User: What chemical problem does this site on a ferritin-like domain-containing protein from Actinomycetota pose?

Target sequence: MSEITTPRELFLHELSDILYVERKLADETLPKLISEVRDDEFKAALEDHLDQTRGHVTNVEQVFGELGEEASAEKCLGFEGLKAEHDKLLEETSSDLIDSVDLGAAARTENYEIAAYEGLRRMAKALGEDKAVDLLDANLAQEKEALRLVEKIATRVSNESVKATA

Starting binder, an 84-residue miniprotein: NAEEVAFYKRQYRSAMKLAKRLLEEEEPASRGEAVGLFVQAINAVRLSNDPEVRAFRPEIIAFVKEHFSDSDTARDFLAELLAQ

Predicted structure:
Amino acid sequence: MSEITTPRELFLHELSDILYVERKLADETLPKLISEVRDDEFKAALEDHLDQTRGHVTNVEQVFGELGEEASAEKCLGFEGLKAEHDKLLEETSSDLIDSVDLGAAARTENYEIAAYEGLRRMAKALGEDKAVDLLDANLAQEKEALRLVEKIATRVSNESVKATA
Amino acid sequence: NAEEVAFYKRQYRSAMKLAKRLLEEEEPASRGEAVGLFVQAINAVRLSNDPEVRAFRPEIIAFVKEHFSDSDTARDFLAELLAQ
């Protein structure tokens, strides 16, 4: 196993990681969430974010191209852990609370992506890859907006959920 | 096709809406993000030859001149768009 020894190698590794995450979200996770959530505001937000996430995949692929590399995705262990935790909680929780479970998982995933994009933009800037910085900033901005919306909906749904069981 | 055109229009509108909101903020990070979103908006328009998508070009030109004249990426993408 070769070790990562340069900042450029680390950047490409982390870029491969987030490409894996974005593709999984676009192809599998977001469609599944859209089909199962019950709150109309949340469903609409997920539909908008699916469009955004498809754009994120394109932007990350273009960042590879700016570095003269073929786009490559590698399994992201952090994301697999978030997915496994989410799957387990869904299995153990009443379907009456599905929106709350899915909102929590969405918020955790958005925070994971925001941290990833912050690191990627910082590395791209240090490497002098100005076009990559701009593409990554587009993704980062949309993830931050998505988190803001998810947290707003989660607050409302949490309050409603408690009232319904009181 | 019509679905692809609708996708590019949504990409442009979503990116521009958020970019405009971020430009009203006084945070340095917000400006960097706004530049990125504007680049994404140019890219969405550049990828389509549909007249409805091309109708966004005057807004793009005005925004580059007013807000993003110092972004090499925005100017490069605009130049590619205008060469079509």

Model: The site is a helical surface crowded with acidic, basic and amide side chains, with a few alanines and leucines among them. A binder has to find nonpolar contact there while accommodating charges of both signs. Every structure and outcome here is computed, and none is measured.

User: In the binder's first helix, Arg10 forms a salt bridge with target Asp51, and Leu18 rests against target Ala141, Gln142 and Glu145. Does R10G with L18F make the predicted binding better?

Model: No, it is predicted to bind far worse, and the mutant has no reliable placement on the target. Glycine gives up the charge pair and tends to destabilize helices, while phenylalanine may be too bulky. Either swap could be responsible.

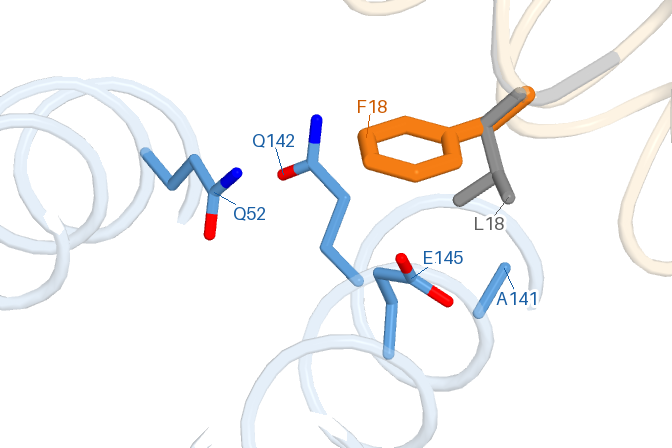
L18F overlaid near target Gln52, Ala141, Gln142 and Glu145, with the old side chain gray, the new one orange and target residues blue. Only one of the repeated predictions is pictured each time, with dashes for its possible hydrogen bonds; only those that persist from model to model count as bonds in the text.

User: In the second helix, Glu33 touches target Ala141 and pairs with Lys144, while Leu37 covers target Ala138, Ala141 and Gln142. What is the expected outcome of E33F with L37V?

Model: Probably greatly diminished binding. The docking becomes uncertain, so new contacts cannot be read. Valine may not reach the alanines as leucine does, and a rigid ring may fit poorly at 33.

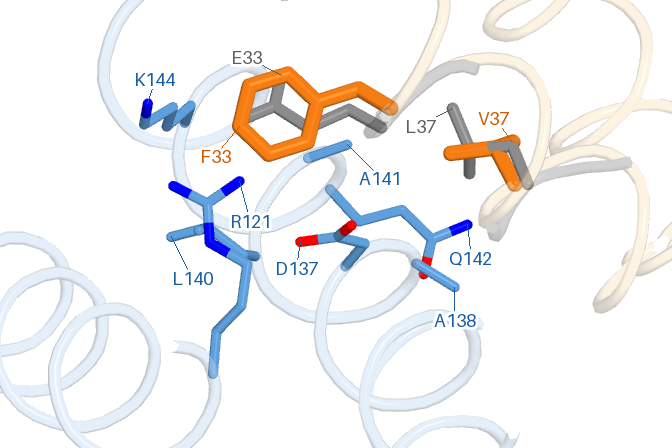
E33F and L37V beside target Ala138, Ala141, Gln142 and Lys144.

User: Evaluate E33K with S71Q. Glu33 has its Lys144 partner, and the binder's loop residue Ser71 just grazes target Asp134.

Model: Predicted affinity decreases sharply, and no dependable complex emerges. Reversing the charge next to Lys144 plausibly turns attraction into repulsion, though S71Q may contribute.

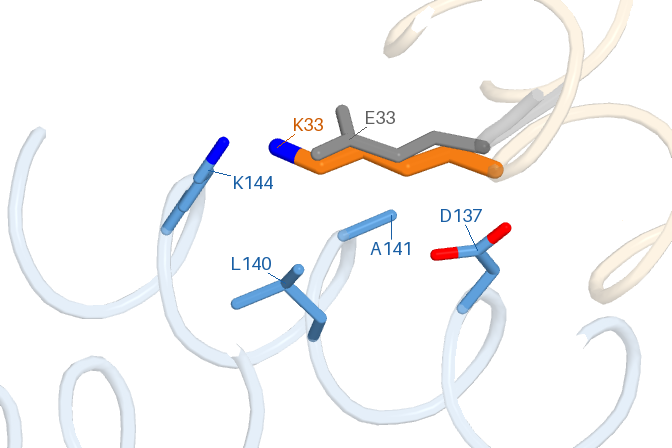
E33K overlaid near target Asp137, Leu140, Ala141 and Lys144.

User: Ala29, in the second helix, has no lasting target contact. Thr73, in the fourth, lies against target Lys131 and hydrogen-bonds to Asp134. Does A29E with T73A weaken predicted binding?

Model: No, it strengthens it in the prediction, and this mutant becomes the working design. Glu29 forms a salt bridge with target Lys144, although it also nears the like-charged Glu118. Ala73 loses threonine's contacts, and binder Asp76 loses its bridge to Lys131. The new charge pair may outweigh those losses, but the swaps are not separated.

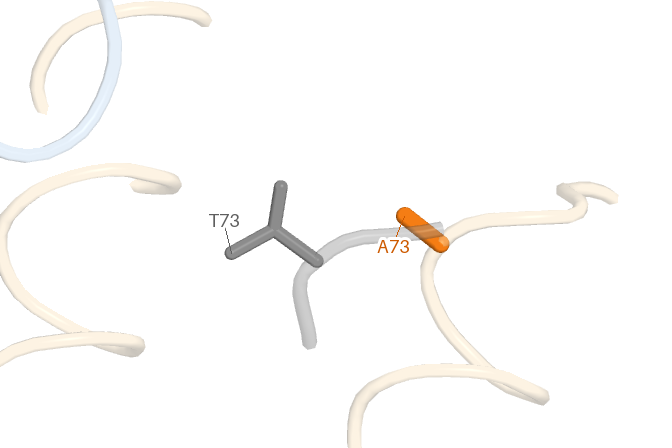
T73A in overlay, with no target residue near enough to draw.

User: First-helix Arg21 pairs with target Glu145 while sitting near Arg148, and Glu29 now pairs with Lys144. What is the predicted consequence of R21V with E29K?

Model: Decline. It is a large one, with no trustworthy binding arrangement. Neither new residue can keep the old salt bridge, and Lys29 would probably be repelled by the target's Lys144 and Arg121.

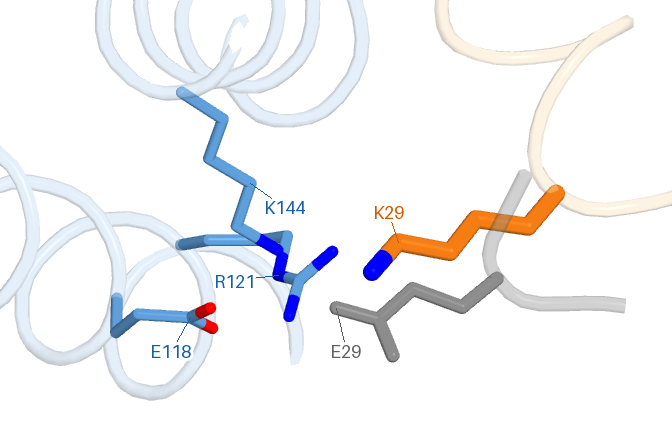
E29K with target Glu118, Arg121 and Lys144.

User: Leu37 covers the target's Ala138, Ala141 and Gln142, and Gln40, a turn along, brushes target Asn59, Ala138 and Gln142. Should I expect L37G with Q40I to boost binding?

Model: No, expect a steep decline, with the binder's position left unresolved. Glycine removes leucine's nonpolar surface and may loosen the helix. Isoleucine at 40 evidently fails to compensate and could be harmful itself.

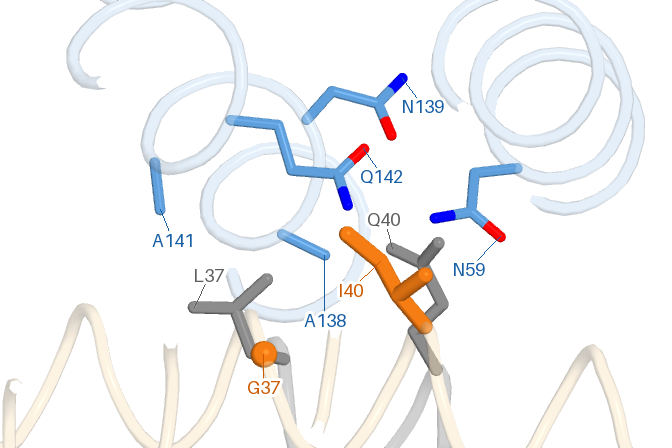
L37G and Q40I near target Asn59, Ala138, Ala141 and Gln142.

User: Arg10 pairs with target Asp51, and Glu33 pairs with Lys144 while lying over Asp137 and Ala141. Does R10Q with E33Q give better predicted binding?

Model: No, predicted binding is much worse, and the mutant finds no convincing seat. Glutamine keeps polarity but carries no charge, so both salt bridges would go. Arg10 is replaced in both this mutant and the glycine one, which suggests its charge matters without isolating it.

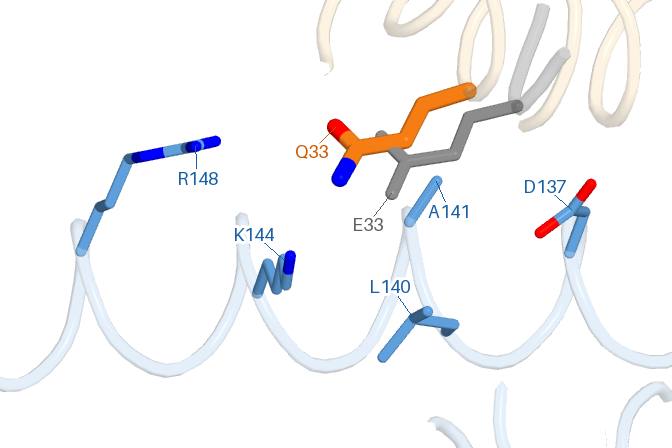
E33Q with target Asp137, Ala141 and Lys144.

User: In the first helix, Phe7 leans on target Arg54, and Ser14 hydrogen-bonds to target Gln52. What outcome is expected for F7L with S14T?

Model: Probably much weaker binding, with an ill-defined complex. These swaps look conservative, but leucine lacks the flat aromatic face that suits an arginine, and threonine's extra methyl could crowd the approach to Gln52.

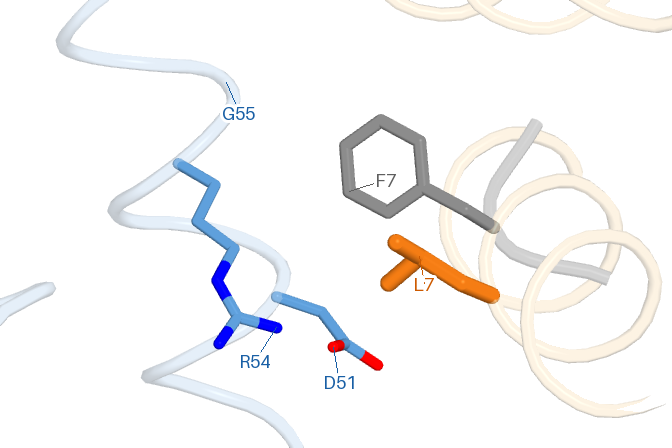
F7L with target Asp51, Arg54 and Gly55.

User: Evaluate V39L with N43Q, both in the second helix. Val39 lightly touches target Asp134 and Leu135, and Asn43 lightly touches target Gln62 and Leu135.

Model: Modelled affinity decreases greatly, and the docking is unreliable. Each side chain grows by one carbon, so there may be little spare room here, though such light contacts hardly explain so large a loss.

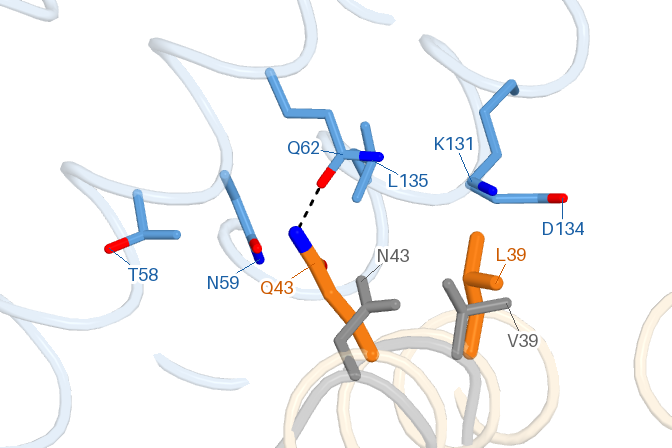
V39L and N43Q near target Gln62, Asp134 and Leu135.

User: Gly32 skims target Asp137, and its neighbor Glu33 lies over Asp137 and Ala141 and pairs with Lys144. Does G32K with E33L weaken predicted binding?

Model: No, it is predicted to strengthen it greatly, and both swaps join the working design. Lys32 forms salt bridges with target Asp134 and Asp137, while Leu33 settles against Asp137, Leu140 and Ala141. Binder Glu29 switches from Lys144 to Arg121 and no longer sits close to Glu118.

A positive charge by the aspartates and a leucine on the nonpolar patch both make chemical sense, so neither gets sole credit. The salt bridge from position 33 is evidently dispensable in this setting.

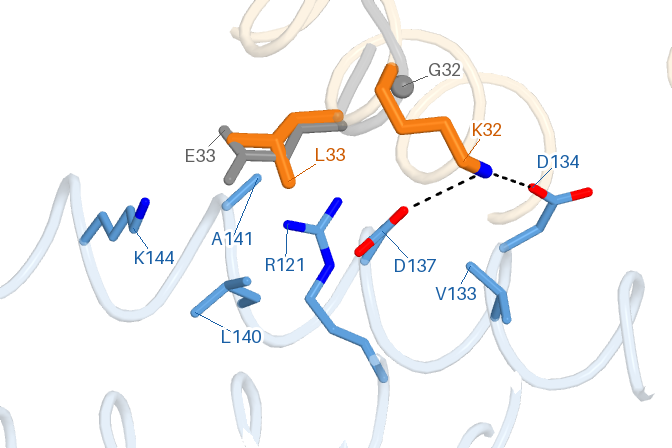
G32K and E33L with target Arg121, Asp134, Asp137, Leu140 and Ala141.

User: Second-helix Leu47 grazes target Thr58 and Gln62, and Ala73 grazes target Asp134. Give me a verdict on the predicted effect of L47R with A73S.

Model: Decline. The drop is large and leaves no credible bound arrangement. Both old residues make only marginal contact, so the interface does not explain it.

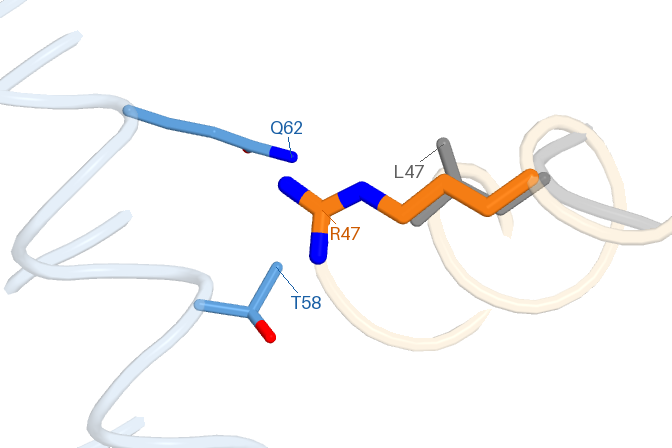
L47R overlaid near target Thr58 and Gln62.

User: First-helix Leu22 only just reaches target Ala141, while Leu37 sits on Ala141 and Gln142. Should I expect a boost from L22A with L37V?

Model: No, expect a major decline, with the placement again in doubt. Both swaps withdraw nonpolar bulk around Ala141. L37V now appears in separate failing pairs, which points toward a need for leucine's reach, although Leu22 may also support the binder's fold.

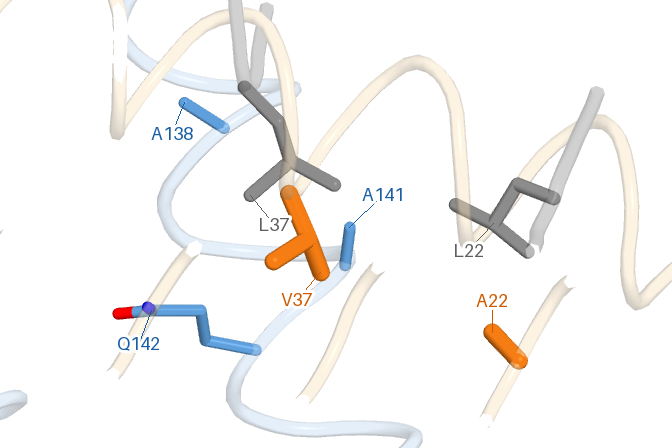
L22A and L37V with target Ala138, Ala141 and Gln142.

User: Second-helix Val35 brushes target Asp134, and Leu37 still covers Ala141 and Gln142. Does V35D with L37N improve predicted binding?

Model: No, it is predicted to bind far worse, in a shifted position. Asn37 hydrogen-bonds to Gln142, while Asp35 makes no stable contact. Binder Glu25 gains a salt bridge with target Arg148, Leu33 meets Lys144 and Val39 meets Ala138, but Leu18 comes off Ala141 and Gln142. New polar links seem a poor exchange for leucine's coverage, and Asp134 may repel Asp35.

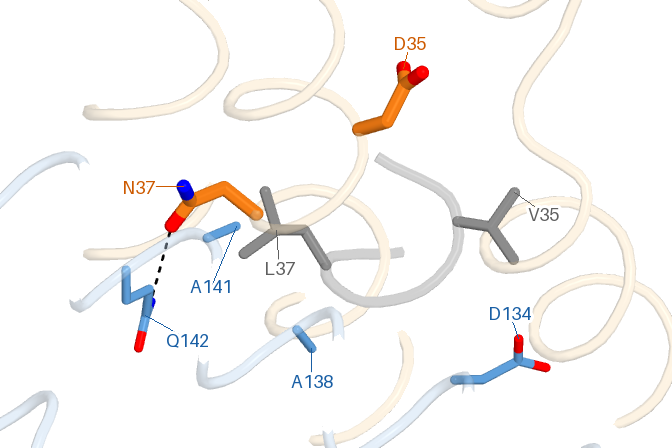
V35D and L37N with target Asp134, Ala138, Ala141 and Gln142.

User: Ser14 now lightly contacts target Gln52 and Gln142, and Leu33 rests on Asp137, Leu140 and Ala141. What is the expected outcome of S14G with L33R?

Model: Probably severely diminished binding, without a well-defined complex. Arginine would bring a charge onto a nonpolar patch flanked by target Arg121 and Lys144, echoing the lysine tried here. Glycine may also weaken the first helix.

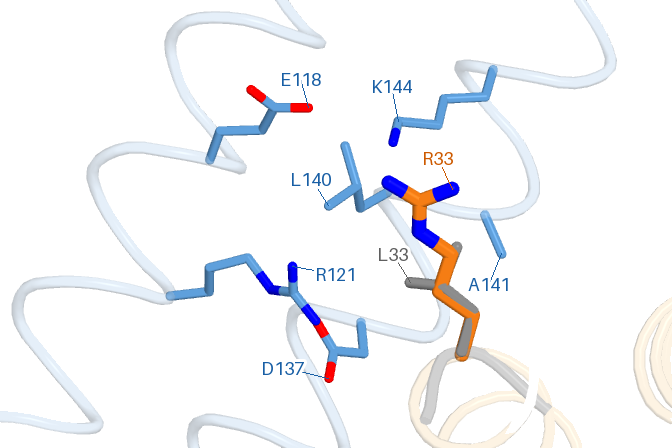
L33R overlaid near target Arg121, Leu140, Ala141 and Lys144.

User: Evaluate A15S with L47R. First-helix Ala15 skims target Gln142, and Leu47 skims Thr58 and Gln62.

Model: There is no discernible effect on predicted affinity, so the working design stays. Ser15 still skims Gln142, and Arg47 hydrogen-bonds to Gln62. Meanwhile binder Asn43 loses its bond to Gln62, Gln11 loses its bond to the Asp51 backbone, and Glu29 nears Glu118 again. Gains and losses may cancel. Arg47 can be tolerated, so it alone does not account for the earlier decline.

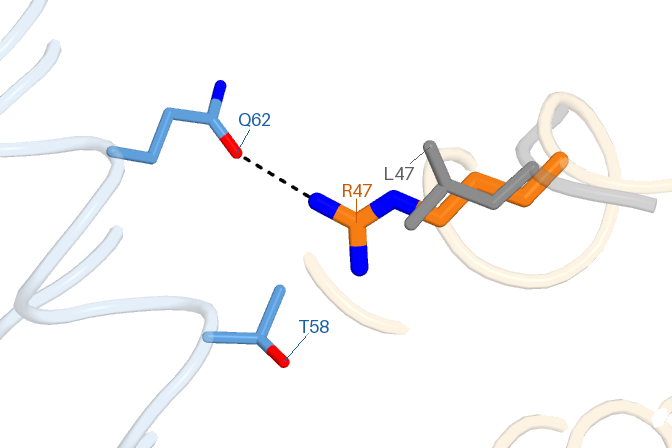
L47R with target Thr58 and Gln62.

User: In the fourth helix, Asp72 has no persistent target contact, and Ala73 grazes Asp134. Does D72P with A73S weaken predicted binding?

Model: No, predicted binding looks essentially unaffected, and neither swap is kept. Pro72 stays clear of the target, probably tolerated because it sits at the start of a helix. Ser73 hydrogen-bonds to Asp134, which brings no evident net gain in this mutant.

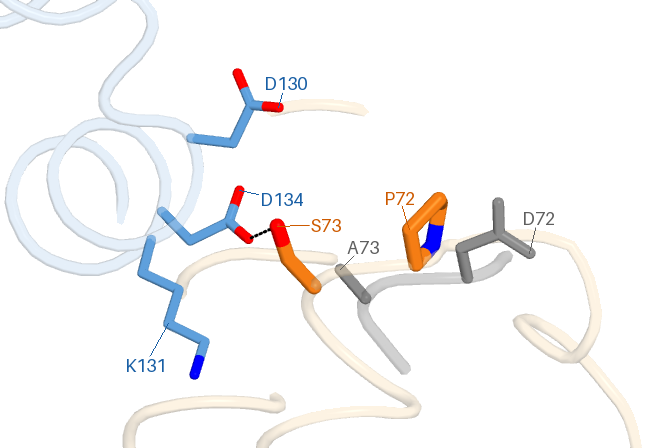
D72P and A73S with target Asp130, Lys131 and Asp134.

User: Val64, in the third helix, makes no regular target contact, and Ala73 grazes Asp134. What is the prediction for V64S with A73S?

Model: Improvement. It is large, and both swaps enter the working design. Ser73 hydrogen-bonds to Asp134 and also nestles against target Asp130 and Lys131. Binder Phe77 gains contact with Lys131 and Leu135, while Arg10 keeps its Asp51 salt bridge with less side-by-side contact.

Ser64 stays off the target, so it may act indirectly by letting the fourth helix settle closer. A73S has now accompanied a loss, no change and a gain, so the credit belongs to the pair.

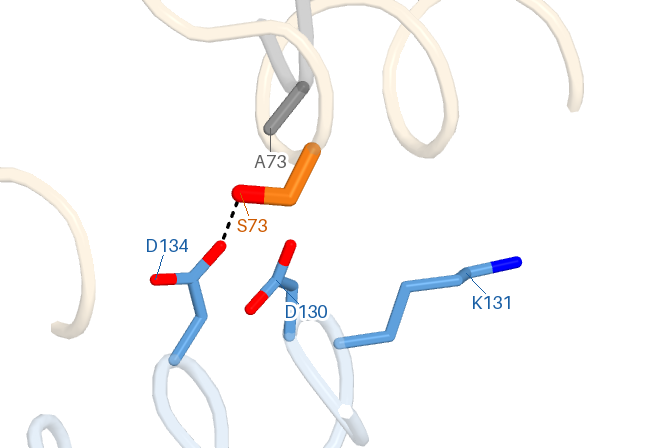
A73S with target Asp130, Lys131 and Asp134.

User: Which design comes out best overall?

Model: That last mutant, which carries A29E, G32K, E33L, V64S and T73S relative to the start. It is predicted to bind far better than the starting binder, with a confidently modelled interface.

Final sequence: NAEEVAFYKRQYRSAMKLAKRLLEEEEPESRKLAVGLFVQAINAVRLSNDPEVRAFRPEIIAFSKEHFSDSDSARDFLAELLAQ

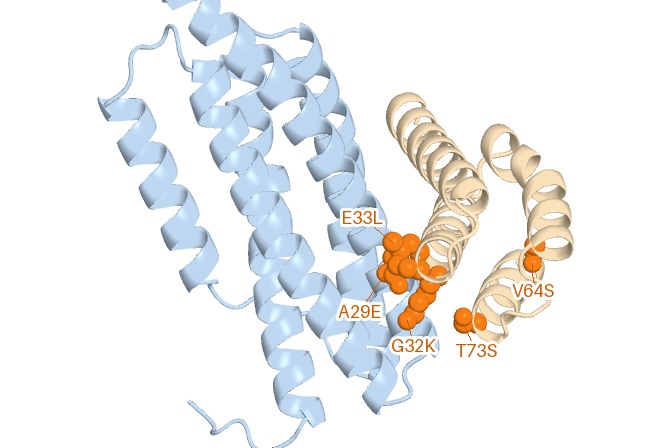
The whole final complex, with the target pale blue, the binder pale orange and side chains that differ from the start as orange spheres.

User: So what does this target want from a binder?

Model: The predictions favor binder leucines at 18, 33 and 37, gathered around target Ala141 and reaching Leu140 and Gln142. Around them they favor matched charges: binder Arg10 with Asp51, Arg21 with Glu145, Glu29 with Arg121 and Lys144, and Glu80 with Lys131. Lys32 belongs to a favorable pair of swaps, but its aspartate bridges are absent from the final model, where it lies near the like-charged Arg121.

Toward the edges, they favor aromatic Phe7 against target Arg54 and Phe77 against Lys131 and Leu135. Hydrogen bonds run from binder Gln11 to the Asp51 backbone, Asn43 to Gln62, and Ser73, in company with Ser64, to Asp134.

They disfavor smaller or polar residues at 37, positive charge at 29 or 33, loss of the arginines at 10 and 21, and new glycines in the contacting helices. Because every mutant combines swaps, these preferences are inferences from pairs.